Side-chain changes in an antibody Fv modelled against a flavodoxin-like domain

The site posed a problem of mixed chemistry: a binder had to cover exposed nonpolar side chains while accommodating the polar and charged groups beside them. The target came from a flavodoxin-like domain-containing protein of Methanobacterium spitsbergense, and the binder was an antibody Fv. Every structure and binding outcome here was computed, not measured.

Target sequence: MSKVEIYYFSGTGNSLHVARELKKRIPETKLIPIVSLLNEDVIETKGETIGFVFPIYLSSIPAPVRRFLKKKLI

Starting design: VH: EVQLVESGGGLVQPGGSLRLSCAASGYTISKRWIHWVRQAPGKGLEWIGGILRRVDIEIFSPKFKGRFTISADTSKNTAYLQMNSLRAEDTAVYYCARAERRMSLGYWGQGTLVTVSS VL: DIQMTQSPSSLSASVGDRVTITCRASSSDVDDYVHWYQQKPGKAPKLLIYSADTLESGVPSRFSGSRSGTDFTLTISSLQPEDFATYYCQQSFEDYTFGQGTKVEIK

Structure prediction before any mutation:
């Protein structure tokens, strides 16, 4: 299992690019697309370190990311 | 029992537009991802895009972004694929499918044929 | 985008044979977000395996999936007459691309 899990949201591709560059530099990292989890209430995490990569629009977190961050992580 | 039924396919001339419907039954369409996938005659499967109406988010293959749009009407329990500026290479059977875990496509409609020809 | 390269493009087999179909992802980013579908002529695809190795409900146990790195394998342990079809892999990490398909035909 990967030691690092990076959850990402990317509207224009820039955030996925950042997430990919982090994965290249951090051993045992996997990337998890937030869009795949938006209709789940409970998110199981398996990493020792949990990261998040997403864009900021007009000093605001995108609504899908806000909804994801409110979910129960276990 | 979950069912998806596509409709609205037919013959259209190049440059034309067409709207396909995906009527869902057995669940509330806004609560799950709905995707569109097409298959040209004798060819493989090609993902177009999807929508999760509950969160108002759409995702698209870069190939179709701009020409095609996806929407859903919760009151009719129906998703739509709006296709504009159609070309001969858009001739295909168009399927809608409901995504399950890991965005796997667990429920499919029967497909509707779109033919783009002069 | 992420390419899913499926091999072989076609194969001929007899009832009772063990059949193996391989799909290679162009990026490890897919992790286990790889799924397998069966499609018979004139029909919609049917999900067989999701998350690389999990059997979909109602799918016979002769179907199995496995992963080694970026190589994903669909196996039919003992081919049945109803298994002659085209099989597709698909990744669902980014842009959700399908493999080119593998047609399994009667020998």
């Amino acid at each position: 299992m990967s030691k690092v899990e990076i959850y990402y949201f990317s509207g224009t591709g820039n955030s996925l690019h950042v997430a990919r560059e982090l994965k290249k530099r951090i051993p045992e990292t996997k990337l998890i697309p937030i869009v795949s989890l938006l209709n789940e209430d409970v998110i199981e995490t398996k990493g020792e370190t949990i990261g998040f990569v997403f864009p900021i629009y007009l000093s605001s977190i995108p609504a899908p990311v806000r909804r994801f961050l409110k979910k129960k992580l276990i | 029992e979950v069912q998806l039924v596509e409709s609205g396919g037919g013959l259209v001339q190049p440059g034309g537009s067409l709207r396909l419907s995906c009527a869902a039954s057995g669940y509330t369409i806004s609560k799950r991802w709905i995707h569109w996938v097409r298959q040209a005659p004798g060819k493989g499967l090609e993902w177009i895009g999807g929508i999760l109406r509950r969160v108002d988010i759409e995702i698209f293959s870069p190939k179709f972004k701009g020409r095609f749009t996806i929407s859903a009407d919760t009151s009719k329990n129906t998703a739509y694929l709006q296709m504009n500026s159609l070309r001969a290479e858009d001739t295909a059977v168009y399927y809608c499918a409901r995504a399950e875990r890991r965005m796997s496509l667990g429920y499919w409609g029967q497909g509707t044929l779109v033919t783009v020809s002069s | 985008d992420i390419q899913m390269t499926q091999s072989p493009s076609s194969l001929s087999a007899s009832v009772g044979d063990r059949v193996t179909i391989t799909c290679r992802a162009s990026s490890s980013d897919v992790d286990d977000y790889v799924h397998w579908y069966q499609q018979k002529p004139g029909k919609a695809p049917k999900l067989l395996i999701y998350s690389a190795d999990t059997l979909e409900s109602g799918v016979p146990s002769r179907f199995s999936g496995s992963r080694s790195g970026t190589d994903f394998t669909l196996t039919i342990s003992s081919l049945q007459p109803e298994d002659f079809a085209t099989y597709y892999c698909q990744q669902s990490f980014e842009d959700y691309t399908f493999g080119q398909g593998t047609k399994v035909e009667i020998k």

Numbering runs sequentially along each chain, without an antibody numbering scheme. Binder residues are marked heavy-chain or light-chain, and all others belong to the target.

Mutant 1. Heavy-chain R32K replaced a CDR-H1 arginine that grazed Asn39. In summary, the change was predicted to be neutral. Lysine kept both the positive charge and the marginal contact, which probably left the target facing much the same surface. The starting design was retained.

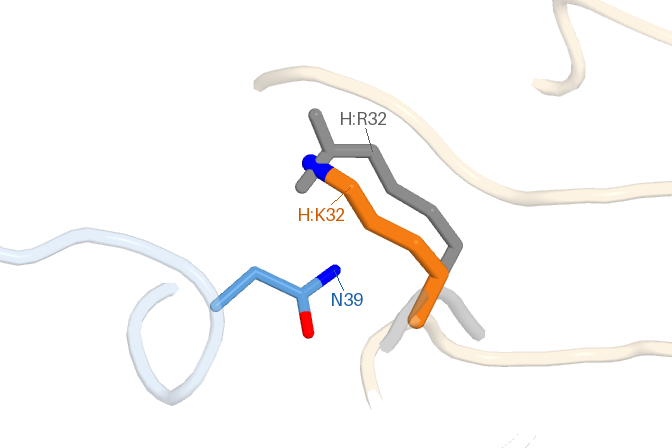
Heavy-chain R32K beside Asn39, with the old side chain in gray, the new one in orange and the target in blue. Here and below, any dashes link polar atoms that lie close in one sampled model; the discussion ignores those that don't recur across predictions.

Mutant 2. Heavy-chain I57L altered a CDR-H2 isoleucine that lay against Phe9 and Pro64. When the binder was modified in this way, its predicted affinity held steady. Leucine reached Val35 as well, but heavy-chain Val55 lost contact with Arg67, so gain and loss may have cancelled. The change was not kept.

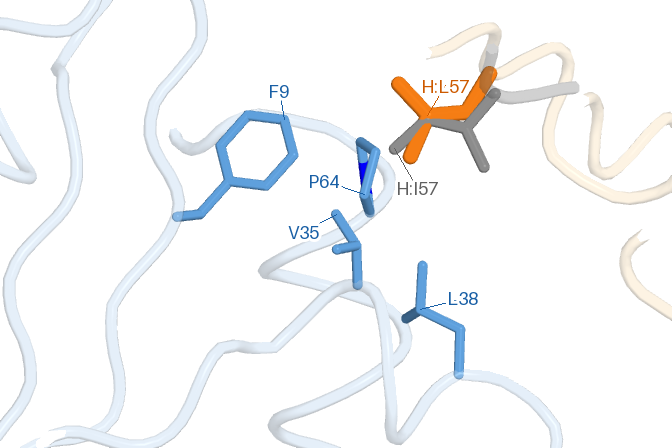
Heavy-chain I57L with Phe9, Val35, Leu38 and Pro64.

Mutant 3. Heavy-chain W33F replaced a CDR-H1 tryptophan that rested on Val35 and hydrogen-bonded to its backbone. Predicted affinity was classed as improved. Phenylalanine gave up that bond but contacted Val35, Leu38 and Asn39, and its own backbone bonded to Asn39. Heavy-chain Arg32, Val55 and Ile59 gained packing against Asn39, Ala63 and Val35, respectively, while light-chain Ser28 lost a hydrogen bond to Lys23. The smaller ring may have let the heavy chain settle closer. This mutant became the best design so far.

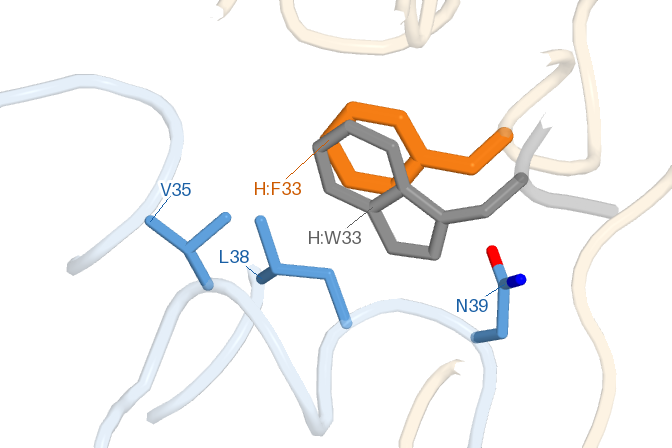
Heavy-chain W33F with Val35, Leu38 and Asn39.

Mutant 4. Heavy-chain M103Y exchanged a CDR-H3 methionine that touched Val35 and Ser36. With this change, affinity was expected to decrease sharply, and methionine stayed. The complex could not be modelled reliably, so no new contacts could be assigned. A rigid aromatic ring may not have fitted the space occupied by a flexible chain.

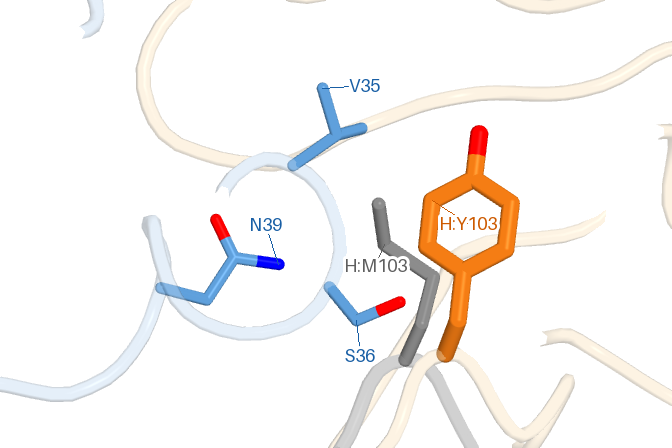
Heavy-chain M103Y with Val35, Ser36 and Asn39.

Mutant 5. Heavy-chain A99Y replaced a CDR-H3 alanine whose backbone hydrogen-bonded to Asn39. Modelled binding came out far weaker than for the best design so far, and the change was dropped. No dependable binding geometry emerged, possibly because the much larger tyrosine crowded the target loop around Asn39.

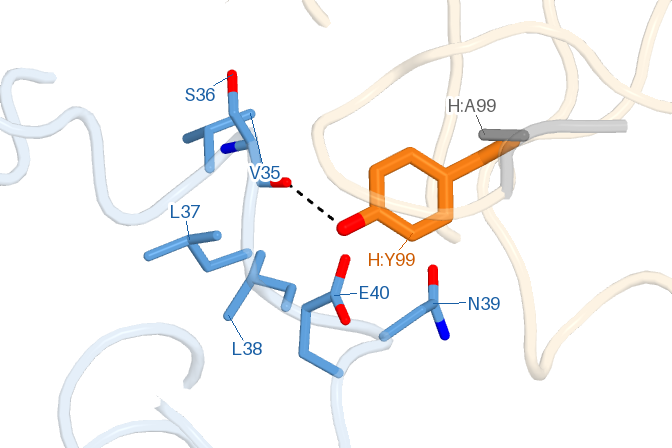
Heavy-chain A99Y with the target segment from Val35 to Glu40.

Mutant 6. Light-chain Y33I in CDR-L1 was combined with light-chain S92L and F93M in CDR-L3. The tyrosine had covered Pro33, Ser36 and Leu37, the serine backbone had bonded to Ser36, and the phenylalanine had contacted Tyr8, Leu16, Leu31 and Pro33. The prediction amounted to a large setback, and none of the changes was kept. The binder's placement was uncertain. Removing both aromatic rings around Pro33 was a plausible cause, but the individual effects could not be separated.

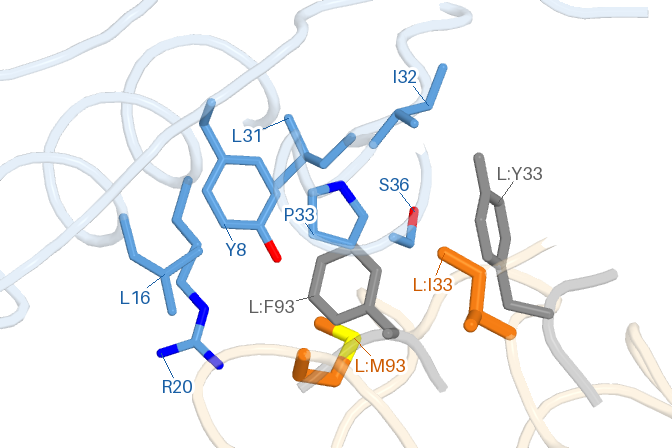
Light-chain F93M and Y33I with target residues including Tyr8, Leu16, Leu31, Pro33 and Ser36.

Mutant 7. Heavy-chain R102H altered a CDR-H3 arginine that bonded to Glu40 through its backbone. Predicted affinity fell steeply, so arginine was retained. Histidine preserved the bond, but packing was lost between heavy-chain Arg32 and Asn39, heavy-chain Val55 and Ala63, and light-chain Tyr33 and Leu37. Reduced positive charge near Glu40 or a shifted loop may have contributed, although the local contact did not explain the decline.

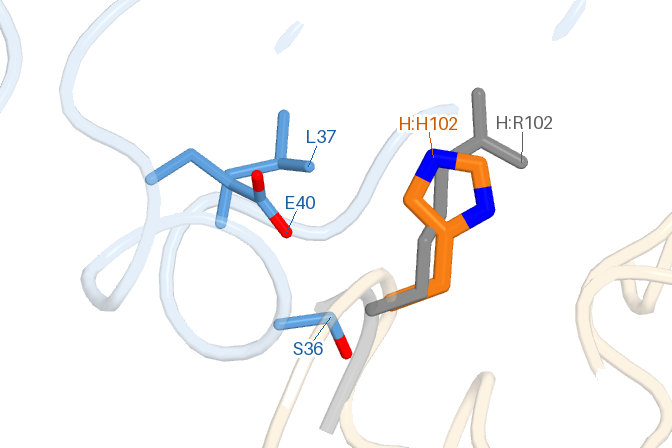
Heavy-chain R102H with Ser36, Leu37 and Glu40.

Mutant 8. Heavy-chain I57L was tried again, now alongside heavy-chain Phe33, with the isoleucine still touching Phe9 and Pro64. Computed affinity was classed as improved, and the change was carried forward. Leucine again added Val35, this time with no loss elsewhere. Its branching apparently suited this nonpolar patch, although the benefit seemed to depend on the residue at heavy-chain position 33.

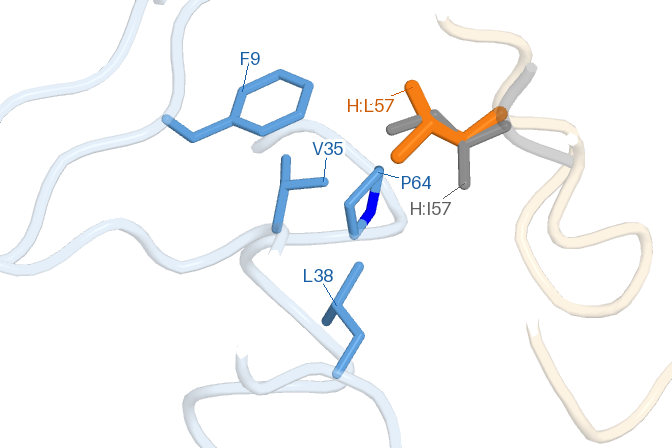
Heavy-chain I57L with Phe9, Val35, Leu38 and Pro64.

Mutant 9. Heavy-chain A99G removed the methyl group of a CDR-H3 alanine that by now only brushed Asn39. Affinity was expected to stay about the same, and the change was not adopted. The glycine backbone bonded to Asn39, while heavy-chain Met103 traded contact with Val35 for Asn39, suggesting a rearrangement with little net benefit.

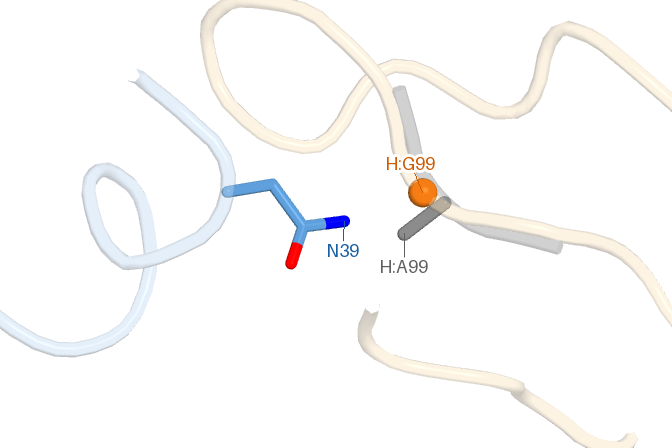
Heavy-chain A99G beside Asn39.

Mutant 10. Light-chain F93L replaced the CDR-L3 ring that lay across Tyr8, Leu16, Leu31 and Pro33. Predicted binding came out weaker than for the best design so far, and phenylalanine stayed. Leucine kept Tyr8 and Pro33 and bonded to Tyr8 through its backbone, but it no longer reached Leu16 or Leu31. Light-chain Glu94 also lost its hydrogen bond to Tyr8. The smaller side chain probably left this broad hydrophobic patch underfilled.

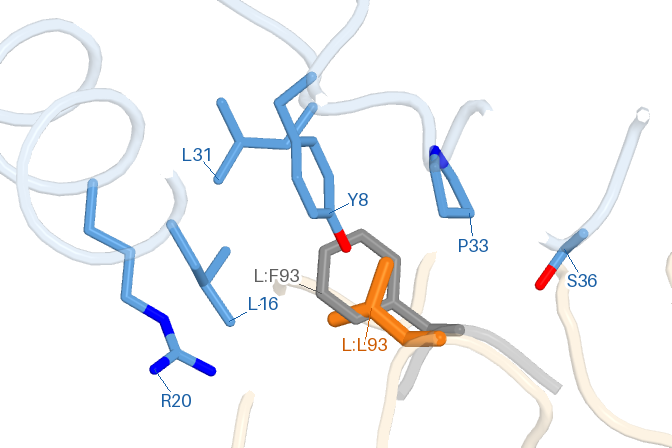
Light-chain F93L with target residues including Tyr8, Leu16, Leu31 and Pro33.

Mutant 11. Heavy-chain M103L was combined with light-chain D31E and S92Y. The methionine had touched Val35 and Ser36, the CDR-L1 aspartate had formed a salt bridge with Lys30, and the methionine and serine backbones had both bonded to Ser36. Overall, a large setback was predicted, and the set was discarded. Leucine and tyrosine touched Ser36 without those bonds, and light-chain Tyr96 lost its bond to Ser36 too. Glutamate paired with Lys23, while light-chain Asp32 took over the bridge to Lys30. Disrupted hydrogen bonding around Ser36 may have been costly, but no single change could be blamed.

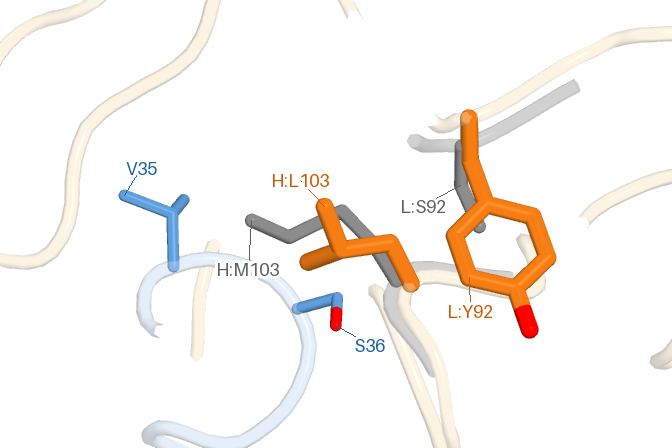
Heavy-chain M103L and light-chain S92Y with Val35 and Ser36.

Mutant 12. Heavy-chain R32N replaced the CDR-H1 arginine, which now rested against Asn39. Predicted affinity held steady through this modification, and arginine remained. The shorter, neutral asparagine made only glancing contact with Asn39, suggesting that neither the charge nor the packing of arginine contributed much.

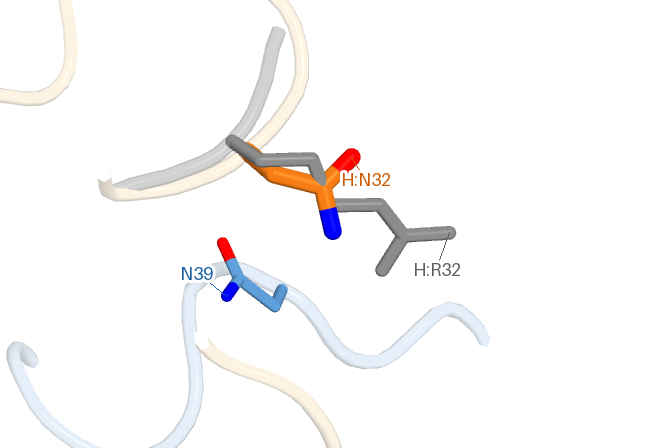
Heavy-chain R32N beside Asn39.

Mutant 13. Light-chain D29S replaced a CDR-L1 aspartate that formed salt bridges with Arg20 and Lys23. Modelled affinity was classed as compromised, and the change was rejected. Serine made no lasting target contact. Light-chain Glu94 paired with Arg20 but left Tyr8 and Leu16, and heavy-chain Arg32 lost its packing against Asn39. A neutral hydroxyl was probably a poor substitute for a carboxylate beside this basic helix face.

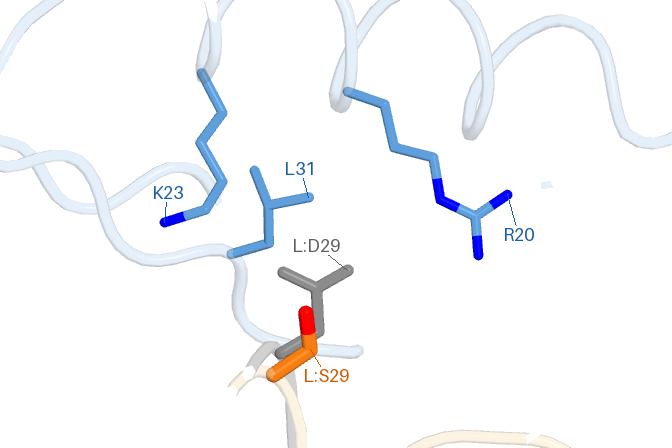
Light-chain D29S with Arg20, Lys23 and Leu31.

Mutant 14. Heavy-chain F33Q, V55F and L57M altered CDR-H1 and CDR-H2 together. The phenylalanine had covered Val35 and Leu38; the valine Ala63, Pro64 and Arg67; and the leucine Phe9, Val35 and Pro64. Affinity was expected to decrease greatly, and none was kept. Glutamine bonded to the Val35 backbone but lost the ring's packing, methionine lost Pro64, and the new phenylalanine reached only the valine's partners. Heavy-chain Leu52 and Ile59 also lost packing, and heavy-chain Met103 its bond to Ser36. Poorer nonpolar coverage was a likely cause, although each change's share was unknown.

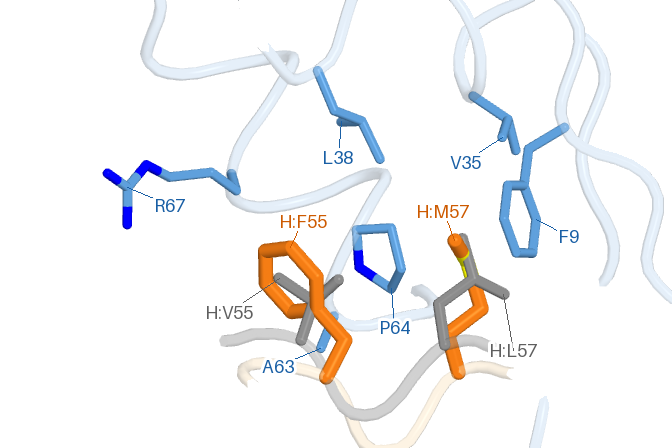
Heavy-chain L57M and V55F with Phe9, Val35, Leu38, Ala63, Pro64 and Arg67.

Mutant 15. Heavy-chain K31R and R32K in CDR-H1 were combined with heavy-chain A99G in CDR-H3. The original lysine had bonded to Asn39 through its backbone, while the arginine leaned on that residue and the alanine grazed it. Predicted binding came out stronger than for the best design so far, and all were kept. Heavy-chain Arg31 only brushed Asn39, but heavy-chain Lys32 bonded to the Asn39 backbone, and the glycine backbone also bonded to Asn39. Heavy-chain Met103 shifted from Val35 to Asn39, and heavy-chain Ile59 left Val35. Because R32K and A99G had each been neutral in earlier designs, the gain may have come from cooperation around Asn39, though K31R was never tested alone.

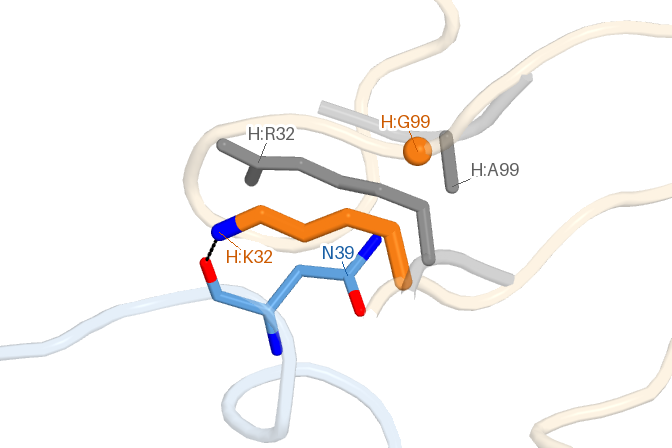
Heavy-chain R32K and A99G beside Asn39.

Mutant 15 was the best design overall, carrying heavy-chain K31R, R32K, W33F, I57L and A99G with an unchanged light chain. Its predicted binding was far better than that of the starting design, and its interface was modelled with moderate confidence.

Final design: VH: EVQLVESGGGLVQPGGSLRLSCAASGYTISRKFIHWVRQAPGKGLEWIGGILRRVDLEIFSPKFKGRFTISADTSKNTAYLQMNSLRAEDTAVYYCARGERRMSLGYWGQGTLVTVSS VL: DIQMTQSPSSLSASVGDRVTITCRASSSDVDDYVHWYQQKPGKAPKLLIYSADTLESGVPSRFSGSRSGTDFTLTISSLQPEDFATYYCQQSFEDYTFGQGTKVEIK

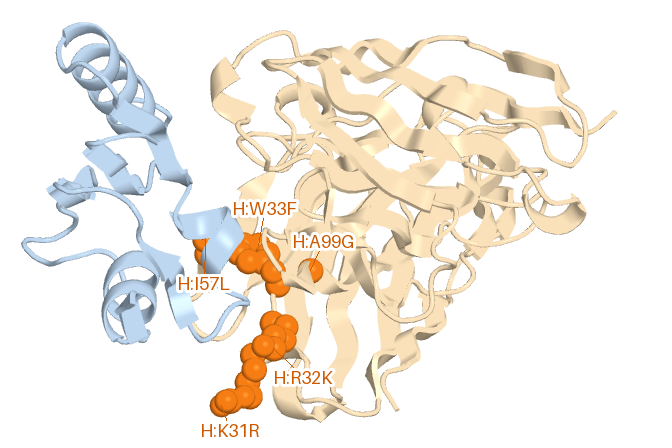
The final complex, with the target in pale blue, the binder in pale orange and side chains that differ from the start as orange spheres.

The predictions favored well-fitted nonpolar side chains over the target's hydrophobic patches. Heavy-chain Phe33 covered Val35 and Leu38, while aliphatic heavy-chain Leu52, Val55 and Leu57 extended the cover from Leu38 to Phe9, Ala63 and Pro64. Aromatic light-chain Tyr33 and Phe93 met at Pro33, with the phenylalanine also spanning Tyr8, Leu16 and Leu31.

At the polar positions, the predictions favored an acidic light-chain residue 29 facing Arg20 and Lys23, arginine over histidine at heavy-chain position 102, and intact hydrogen bonds to Ser36. Around Asn39, they favored a small heavy-chain residue 99, with glycine faring best alongside heavy-chain Arg31 and Lys32, although position 32 alone was tolerant. They argued against tyrosine at heavy-chain positions 99 and 103, leucine at light-chain position 93, and combined changes that stripped aromatic rings from the hydrophobic patches.